# Reading an antibody interface on a DUF3006 protein

The target is a DUF3006 domain-containing protein from Eubacteriales, possibly just one domain of it. Its binding site consists mostly of strands and loops, with a hydrophobic patch and a polar turn.

Target sequence: MNFTLHDDYIVIVTLPTDSKQIEMGIHQKNGSFATWEVADGNYQQTHYFSDRDSATEDLCSRTLDELRLKKQVQKKEQERGR

Starting antibody Fv: VH: QVQLVQSGAEVKKPGSSVKVSCKASGGTLKFYSVSWVRQAPGQGLEYLGEVLVFFDLANYNKKFKGRVTITADKSTSTAYMELSSLRSEDTAVYYCARKAFFPDLGLPDEEYWGQGTMVTVSS VL: DVVMTQSPLSLPVTLGQPASISCRSSQSLVDNLGNTALNWFQQRPGQSPRRLIYKASNRDSGVPDRFSGSGSGTDFTLKISRVEAEDVGVYYCMQDVSIIDTFGQGTKLEIK

Structure prediction before any mutation:
Amino acid sequence: MNFTLHDDYIVIVTLPTDSKQIEMGIHQKNGSFATWEVADGNYQQTHYFSDRDSATEDLCSRTLDELRLKKQVQKKEQERGR
Amino acid sequence: QVQLVQSGAEVKKPGSSVKVSCKASGGTLKFYSVSWVRQAPGQGLEYLGEVLVFFDLANYNKKFKGRVTITADKSTSTAYMELSSLRSEDTAVYYCARKAFFPDLGLPDEEYWGQGTMVTVSS
Amino acid sequence: DVVMTQSPLSLPVTLGQPASISCRSSQSLVDNLGNTALNWFQQRPGQSPRRLIYKASNRDSGVPDRFSGSGSGTDFTLKISRVEAEDVGVYYCMQDVSIIDTFGQGTKLEIK
């Protein structure tokens, strides 16, 4: 089984959106969690957590925000094209 | 009660390899890391590396330049350390240690050590 | 690699008196959660190492309360309030903030 590594983290979840990926990793040394965004190969907005539930909530919330923003932009573009 | 039981002492010639086993009795290795530490006679402790058993992911001290291989078998609750291209300065007691890896599983923050395995490298 | 430096390397102590061992790291041991990844180990003659202290100041299970750890950043201390005969051995500090664990040189505690 092969895992992607980023810094000292094992990437265990990757959720794609059109503009970026939202990922969650587990630290190889202390088993803590982090979430971050990957856009155009750049890693940014890293958040650190001591527990999985908080990291999972953050991962899902950030992903959902991206999906909701996409729907809002698409709706406004359809309205302008009229 | 968890015990880590290591394989018996070994006498080896330079250039050969040794494989030391570390079996967890009364417990499991699945959600743990197993590290290997050695101690040459009269000397301090030296870290060789570890395996994160769930991920089958090993990390090694670069000092050993790829001579160390650390593995684990979940089904037998046994970890292994193999050291190749043995030299006389590899003569040491080799220890395994088990530490909980997943903090959210509620595992006790406890660290167990094996009894040590003497490896003697001589011509 | 993170270099761990202990002092003293030899520590003769009178039974019942306090003992103090210093450990310095070449870089901060504070991890991404704000915990200090500094451990203290005891190795009695002829035995495997035993963890005494983790995260700089937490005693491991079964460790007597005469053992205490303190310090932050790069400077750490292990204290034994009243040395007992069973405390004879070598004490090591160890960092696990990095992927590669490193140990101090060890401090040999002896009864005078």

All structures and outcomes here are computed predictions, and none has been measured in a laboratory. Antibody residues are marked HC (heavy chain) or LC (light chain), unmarked residues are the target's, and numbering is sequential along each chain. Each mutant is compared with the parent, the best design so far, and only improvements carry forward.

## Around the target's Gln28 and Lys29

Q: Is HC phenylalanine 101 to tryptophan, with LC aspartate 101 to lysine, worth synthesizing for tighter binding?

A: No, predicted binding is worse. In the parent, HC Phe101 rests against Ile26, Gln28 and Gly31, while LC Asp101 forms a salt bridge with Lys29. The mutant cannot be placed reliably, but the new lysine plausibly repels Lys29.

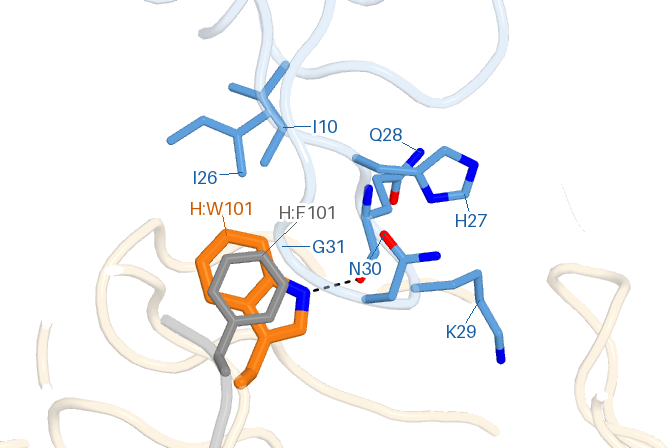
HC phenylalanine 101 (gray) to tryptophan (orange), with target Ile10 and Ile26 through Gly31 in blue. Here and below, any dashes link polar atoms that lie close in one sampled model; the description keeps to bonds found in a majority of the models.

Q: What do HC leucine 52 to aspartate and LC aspartate 101 to proline do to affinity?

A: They lower predicted affinity sharply. No dependable structure emerges, though the likely costs are a charge where HC Leu52 lay against Gln28 and a lost salt bridge to Lys29.

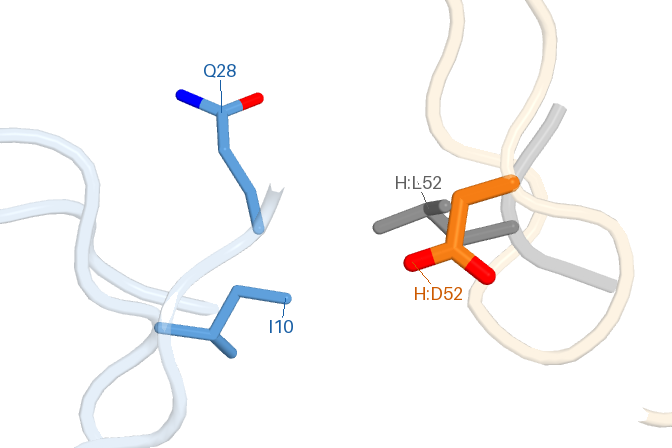
HC leucine 52 to aspartate, with target Ile10 and Gln28.

## The light-chain loops and their heavy-chain partners

Q: Does the antibody attach better after LC asparagine 32 to glycine and LC leucine 33 to valine?

A: No, it is predicted to attach about as before. Glycine gives up hydrogen bonds to Tyr9, Asn30 and Ser32, while valine keeps leucine's contacts with Ser32 and Ser50 and adds Phe49. Those bonds may be worth little, or the changes may cancel.

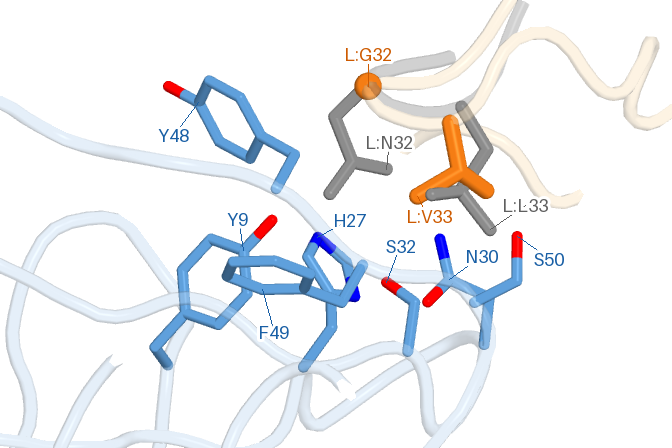
LC asparagine 32 to glycine and leucine 33 to valine, with target Tyr9, Asn30, Ser32 and Phe49.

Q: True or false: HC leucine 57 to aspartate, with LC aspartate 31 to glutamate, weakens binding.

A: True, predicted binding weakens. The parent's HC Leu57 touches Ile10 and Gln28, and LC Asp31 hydrogen-bonds to Asn30. The mutant's placement is uncertain, but a carboxylate probably sits poorly beside hydrophobic Ile10.

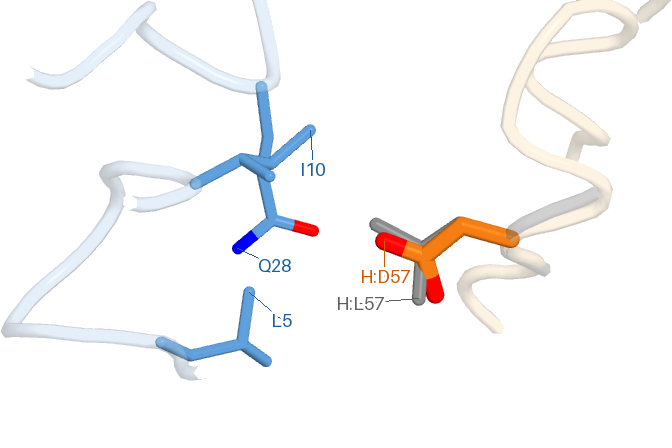
HC leucine 57 to aspartate, overlaid on the parent's pose, with target Leu5, Ile10 and Gln28.

Q: Is HC phenylalanine 31 to tyrosine, with LC isoleucine 99 to leucine, worth making?

A: Likely yes: predicted binding improves, and this becomes the parent. Neither HC residue touches the target consistently. Both LC residues contact Asp8 and Gln28 and make a backbone hydrogen bond to Lys29, so the contacts leave the gain unexplained.

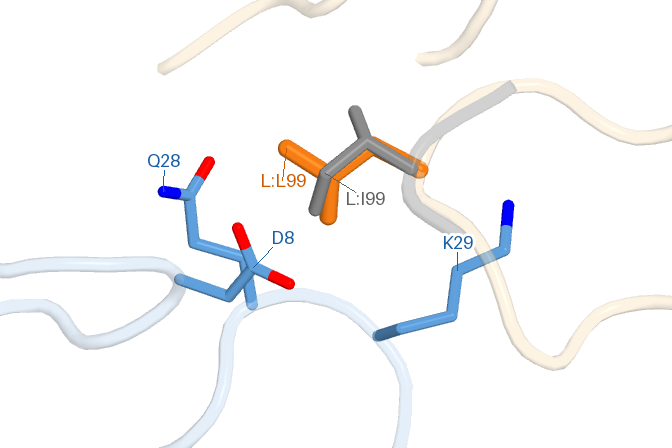
LC isoleucine 99 to leucine, with target Asp8, Gln28 and Lys29.

Q: How do HC leucine 52 to isoleucine and LC aspartate 31 to histidine affect affinity?

A: Computed affinity stays about level. Isoleucine still meets Gln28, but histidine loses the hydrogen bond to Asn30. Nearby, LC Asn32 releases Tyr9 and Asn30, while LC Leu33 trades Ser32 for Tyr48 and Phe49, perhaps compensating.

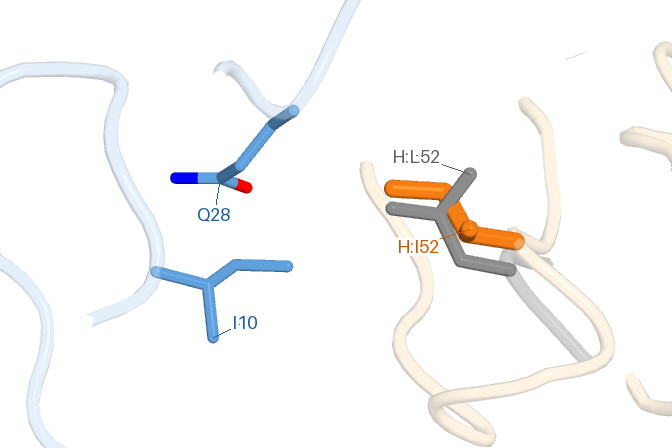
HC leucine 52 to isoleucine, with target Ile10 and Gln28.

## The hydrophobic patch and the turn at Gly31

Q: Do HC phenylalanine 55 to alanine and HC phenylalanine 102 to glutamine improve attachment?

A: No, modelled attachment is poorer. HC Phe55 spans Phe3, Ile10, Ile12 and Ile26, whereas alanine reaches only Phe3. Glutamine preserves its position's contact with Ile26, so the uncovered patch seems the likelier cause.

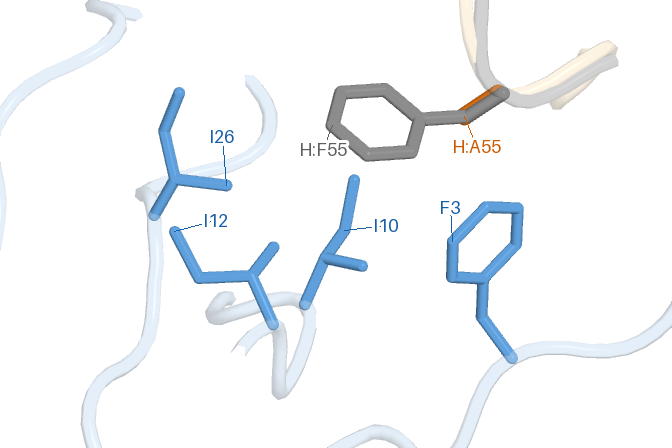
HC phenylalanine 55 to alanine, with target Phe3, Ile10, Ile12 and Ile26.

Q: True or false: HC proline 103 to asparagine, with LC aspartate 31 to tyrosine, makes a weaker binder.

A: False; predicted binding barely shifts. Proline only grazed Gly31, and asparagine now hydrogen-bonds to the Asn30 backbone. Tyrosine leans on Asn30 without aspartate's hydrogen bond, and LC Asn32 also loses its bond there, so gains and losses may balance.

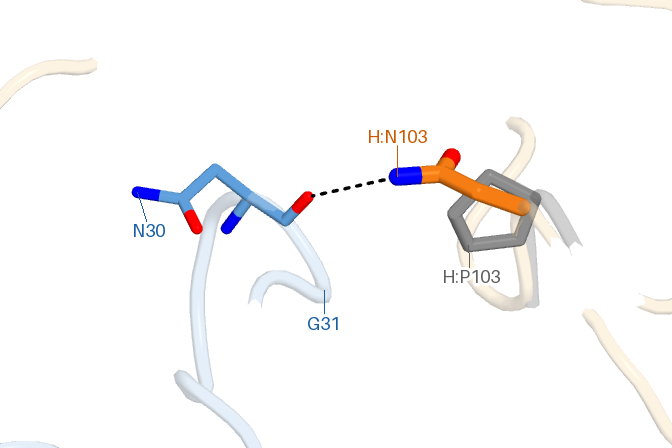
HC proline 103 to asparagine, with target Asn30 and Gly31.

Q: For tighter binding, should I make HC phenylalanine 55 to tryptophan with HC phenylalanine 101 to isoleucine?

A: Probably not; modelled binding looks unchanged. Tryptophan holds Ile10 and Ile26 but loses Ile12 and Phe3, the latter now met by HC Leu57. Isoleucine exchanges the old ring's packing for a hydrogen bond between its backbone and that of Gly31.

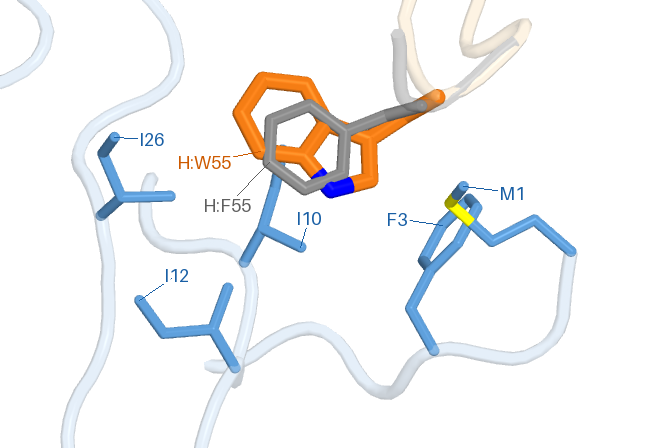
HC phenylalanine 55 to tryptophan, with target Phe3, Ile10, Ile12 and Ile26.

Q: What happens to affinity with HC phenylalanine 101 to valine and LC leucine 33 to isoleucine?

A: Predicted affinity rises, and both substitutions carry forward. Valine also replaces ring packing with the Gly31 backbone bond, while LC Ile33 keeps Ser32 and Ser50. HC Leu57 gains Leu5, HC Phe102 gains Gly31 and LC Leu99 packs against Lys29, suggesting a closer overall fit.

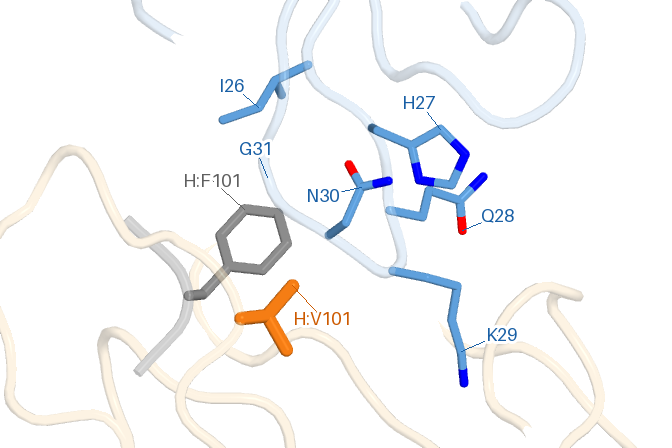
HC phenylalanine 101 to valine, with target Ile26 through Gly31.

Q: Is attachment better after HC leucine 52 to methionine and HC valine 101 to leucine?

A: No, it is expected to be weaker. Methionine maintains the Gln28 contact, but leucine merely brushes the turn and loses the Gly31 bond. Contacts elsewhere with Leu5, Gly31 and Arg52 also go. Branching near the backbone, as in valine and isoleucine, may favor that bond.

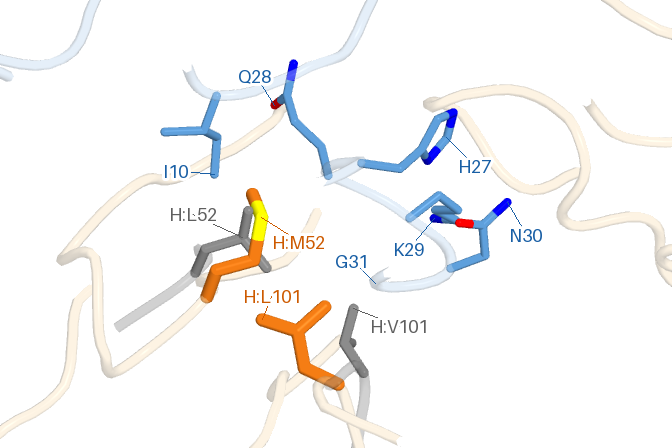
HC leucine 52 to methionine and valine 101 to leucine, with target Ile10 and His27 through Gly31.

## Both chains around His27 to Gly31

Q: True or false: HC leucine 57 to valine, with LC asparagine 32 to glutamate, weakens binding.

A: False, predicted binding strengthens, making this the parent. Valine keeps Leu5 and Ile10 but leaves Gln28. Glutamate retains Asn30 and Tyr48 and swaps hydrogen bonds with Tyr9 and Ser32 for one with His27. That pairing may outweigh repulsion from nearby Asp8, though either substitution could supply the gain.

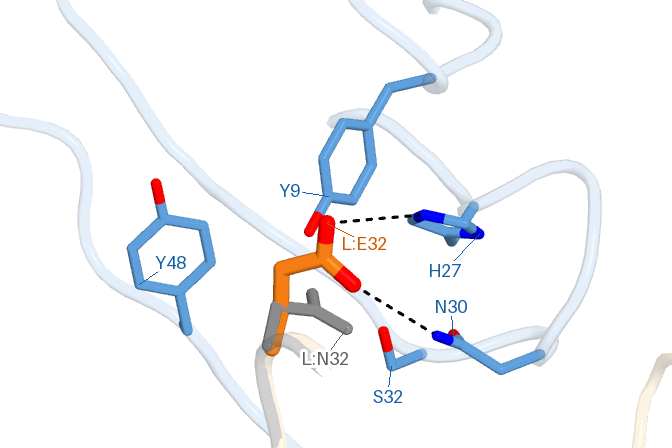
LC asparagine 32 to glutamate, with target Tyr9, His27, Asn30, Ser32 and Tyr48.

Q: Is HC valine 101 to tyrosine, with LC aspartate 101 to tyrosine, worth synthesizing?

A: No, predicted binding is far worse. HC Tyr101 lies along Ile26 through Gln28 and bonds to the His27 backbone, but forfeits the Gly31 bond. LC Tyr101 touches and hydrogen-bonds to Lys29, probably a poor replacement for a salt bridge.

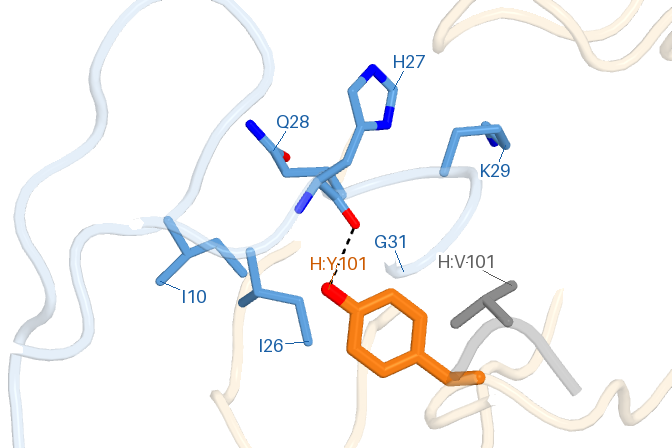
HC valine 101 to tyrosine, with target Ile26, His27, Gln28 and Gly31.

Q: What do HC asparagine 59 to tyrosine and LC leucine 99 to methionine do to affinity?

A: They lower computed affinity. Methionine reproduces leucine's contacts, but tyrosine drops the hydrogen bond to Gln28. HC Lys99 also ends up near the similarly charged Lys29, and both effects may contribute.

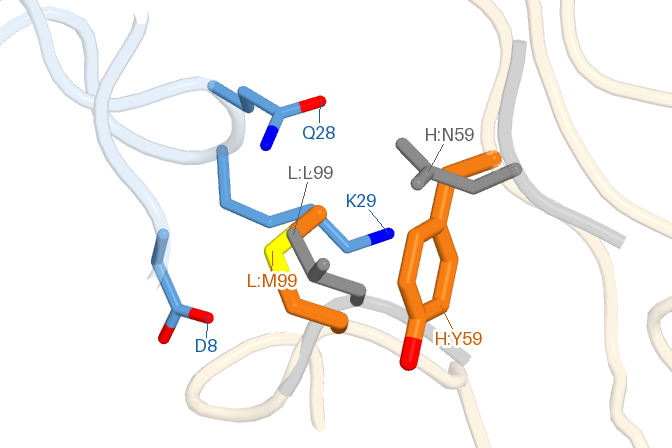
HC asparagine 59 to tyrosine and LC leucine 99 to methionine, with target Asp8, Gln28 and Lys29.

Q: Does the antibody hold on better with HC leucine 52 to valine and LC aspartate 101 to glutamine?

A: No, its predicted hold is much weaker. The shorter valine scarcely reaches Gln28, and neutral glutamine cannot keep the salt bridge. Lys29 also loses packing from LC Leu99 and has HC Lys99 close by, likely leaving its charge poorly balanced.

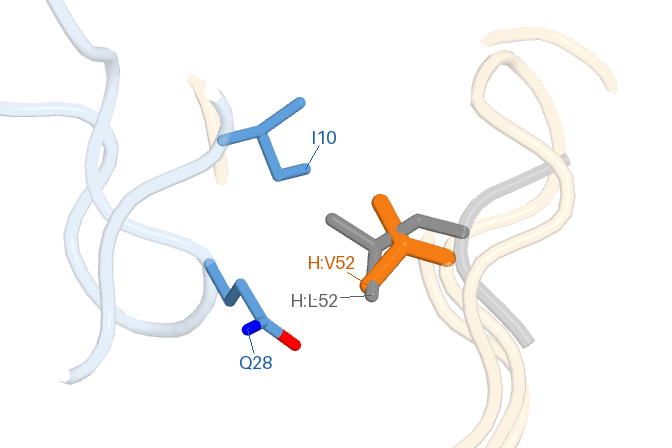
HC leucine 52 to valine, with target Ile10 and Gln28.

Q: True or false: HC phenylalanine 55 to leucine, with HC proline 103 to asparagine, weakens binding.

A: True, modelled binding weakens. Leucine keeps only Phe3 of the hydrophobic patch, and asparagine gives up proline's Gly31 contact. HC Asn59 and HC Val101 lose their hydrogen bonds too. Since this asparagine appeared in an earlier neutral mutant, the missing ring is the stronger suspect.

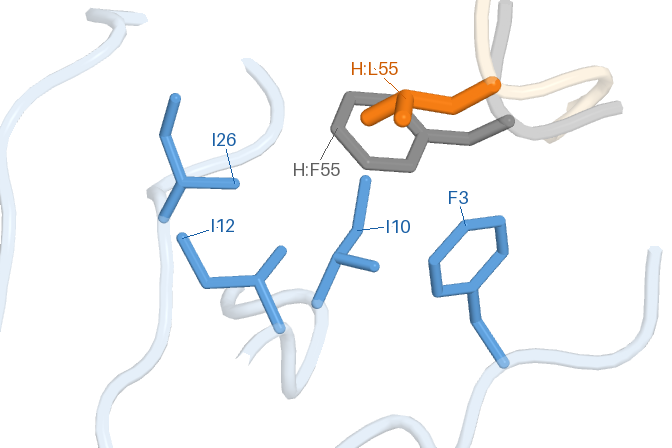
HC phenylalanine 55 to leucine, with target Phe3, Ile10, Ile12 and Ile26.

Q: Is LC aspartate 96 to tryptophan, with LC aspartate 101 to glycine, worth making?

A: No, it is predicted to bind worse. Tryptophan presses against Lys29, which LC Asp96 hardly reached, but glycine abandons the salt bridge. Added packing apparently cannot replace the charge.

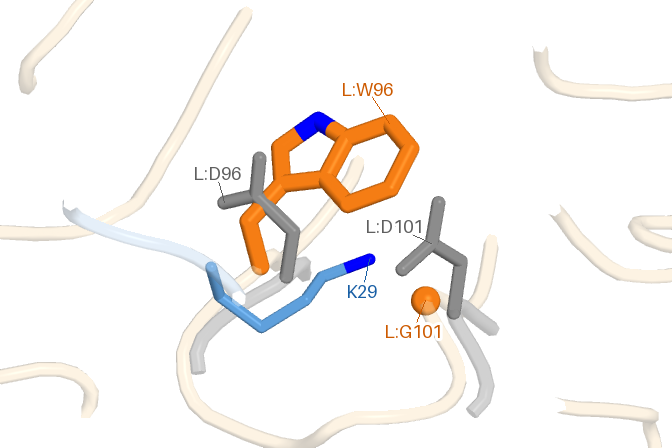
LC aspartate 96 to tryptophan and aspartate 101 to glycine, with target Lys29.

## The whole interface

The best design combines HC Tyr31, HC Val57 and HC Val101 with LC Glu32, LC Ile33 and LC Leu99. Its interface is confidently modelled, and its predicted binding is far better than the start's.

Best design: VH: QVQLVQSGAEVKKPGSSVKVSCKASGGTLKYYSVSWVRQAPGQGLEYLGEVLVFFDVANYNKKFKGRVTITADKSTSTAYMELSSLRSEDTAVYYCARKAVFPDLGLPDEEYWGQGTMVTVSS VL: DVVMTQSPLSLPVTLGQPASISCRSSQSLVDEIGNTALNWFQQRPGQSPRRLIYKASNRDSGVPDRFSGSGSGTDFTLKISRVEAEDVGVYYCMQDVSLIDTFGQGTKLEIK

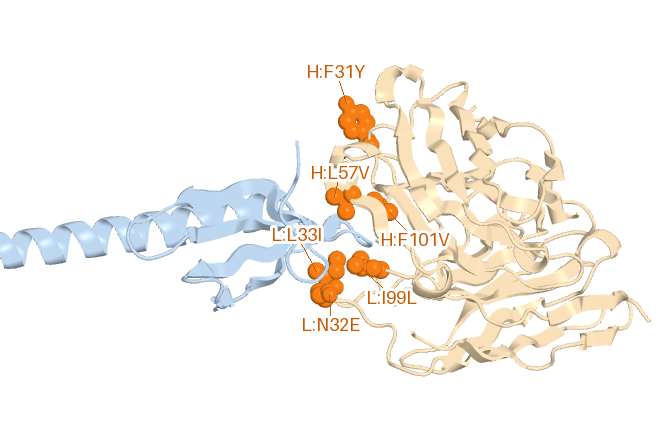
The whole complex, with the target pale blue, the antibody pale orange and side chains that differ from the start as orange spheres.

Because substitutions come in pairs, preferences at single positions remain inferences. The predictions favor acids around Lys29, supplied by HC Glu50 and LC Asp101, and an aromatic ring at HC 55 over the hydrophobic patch. They also favor a nonpolar residue at HC 57, leucine or isoleucine at HC 52 against Gln28, and a hydrogen bond to that glutamine from HC Asn59. Compact valine at HC 101 suits the Gly31 backbone. LC 31 to 33 are more forgiving.

The changes to avoid are acids at HC 52 or HC 57, smaller nonaromatic residues at HC 55, and tryptophan, tyrosine or leucine at HC 101. Above all, the predictions favor keeping LC Asp101, since every mutant that replaces it is expected to bind less well.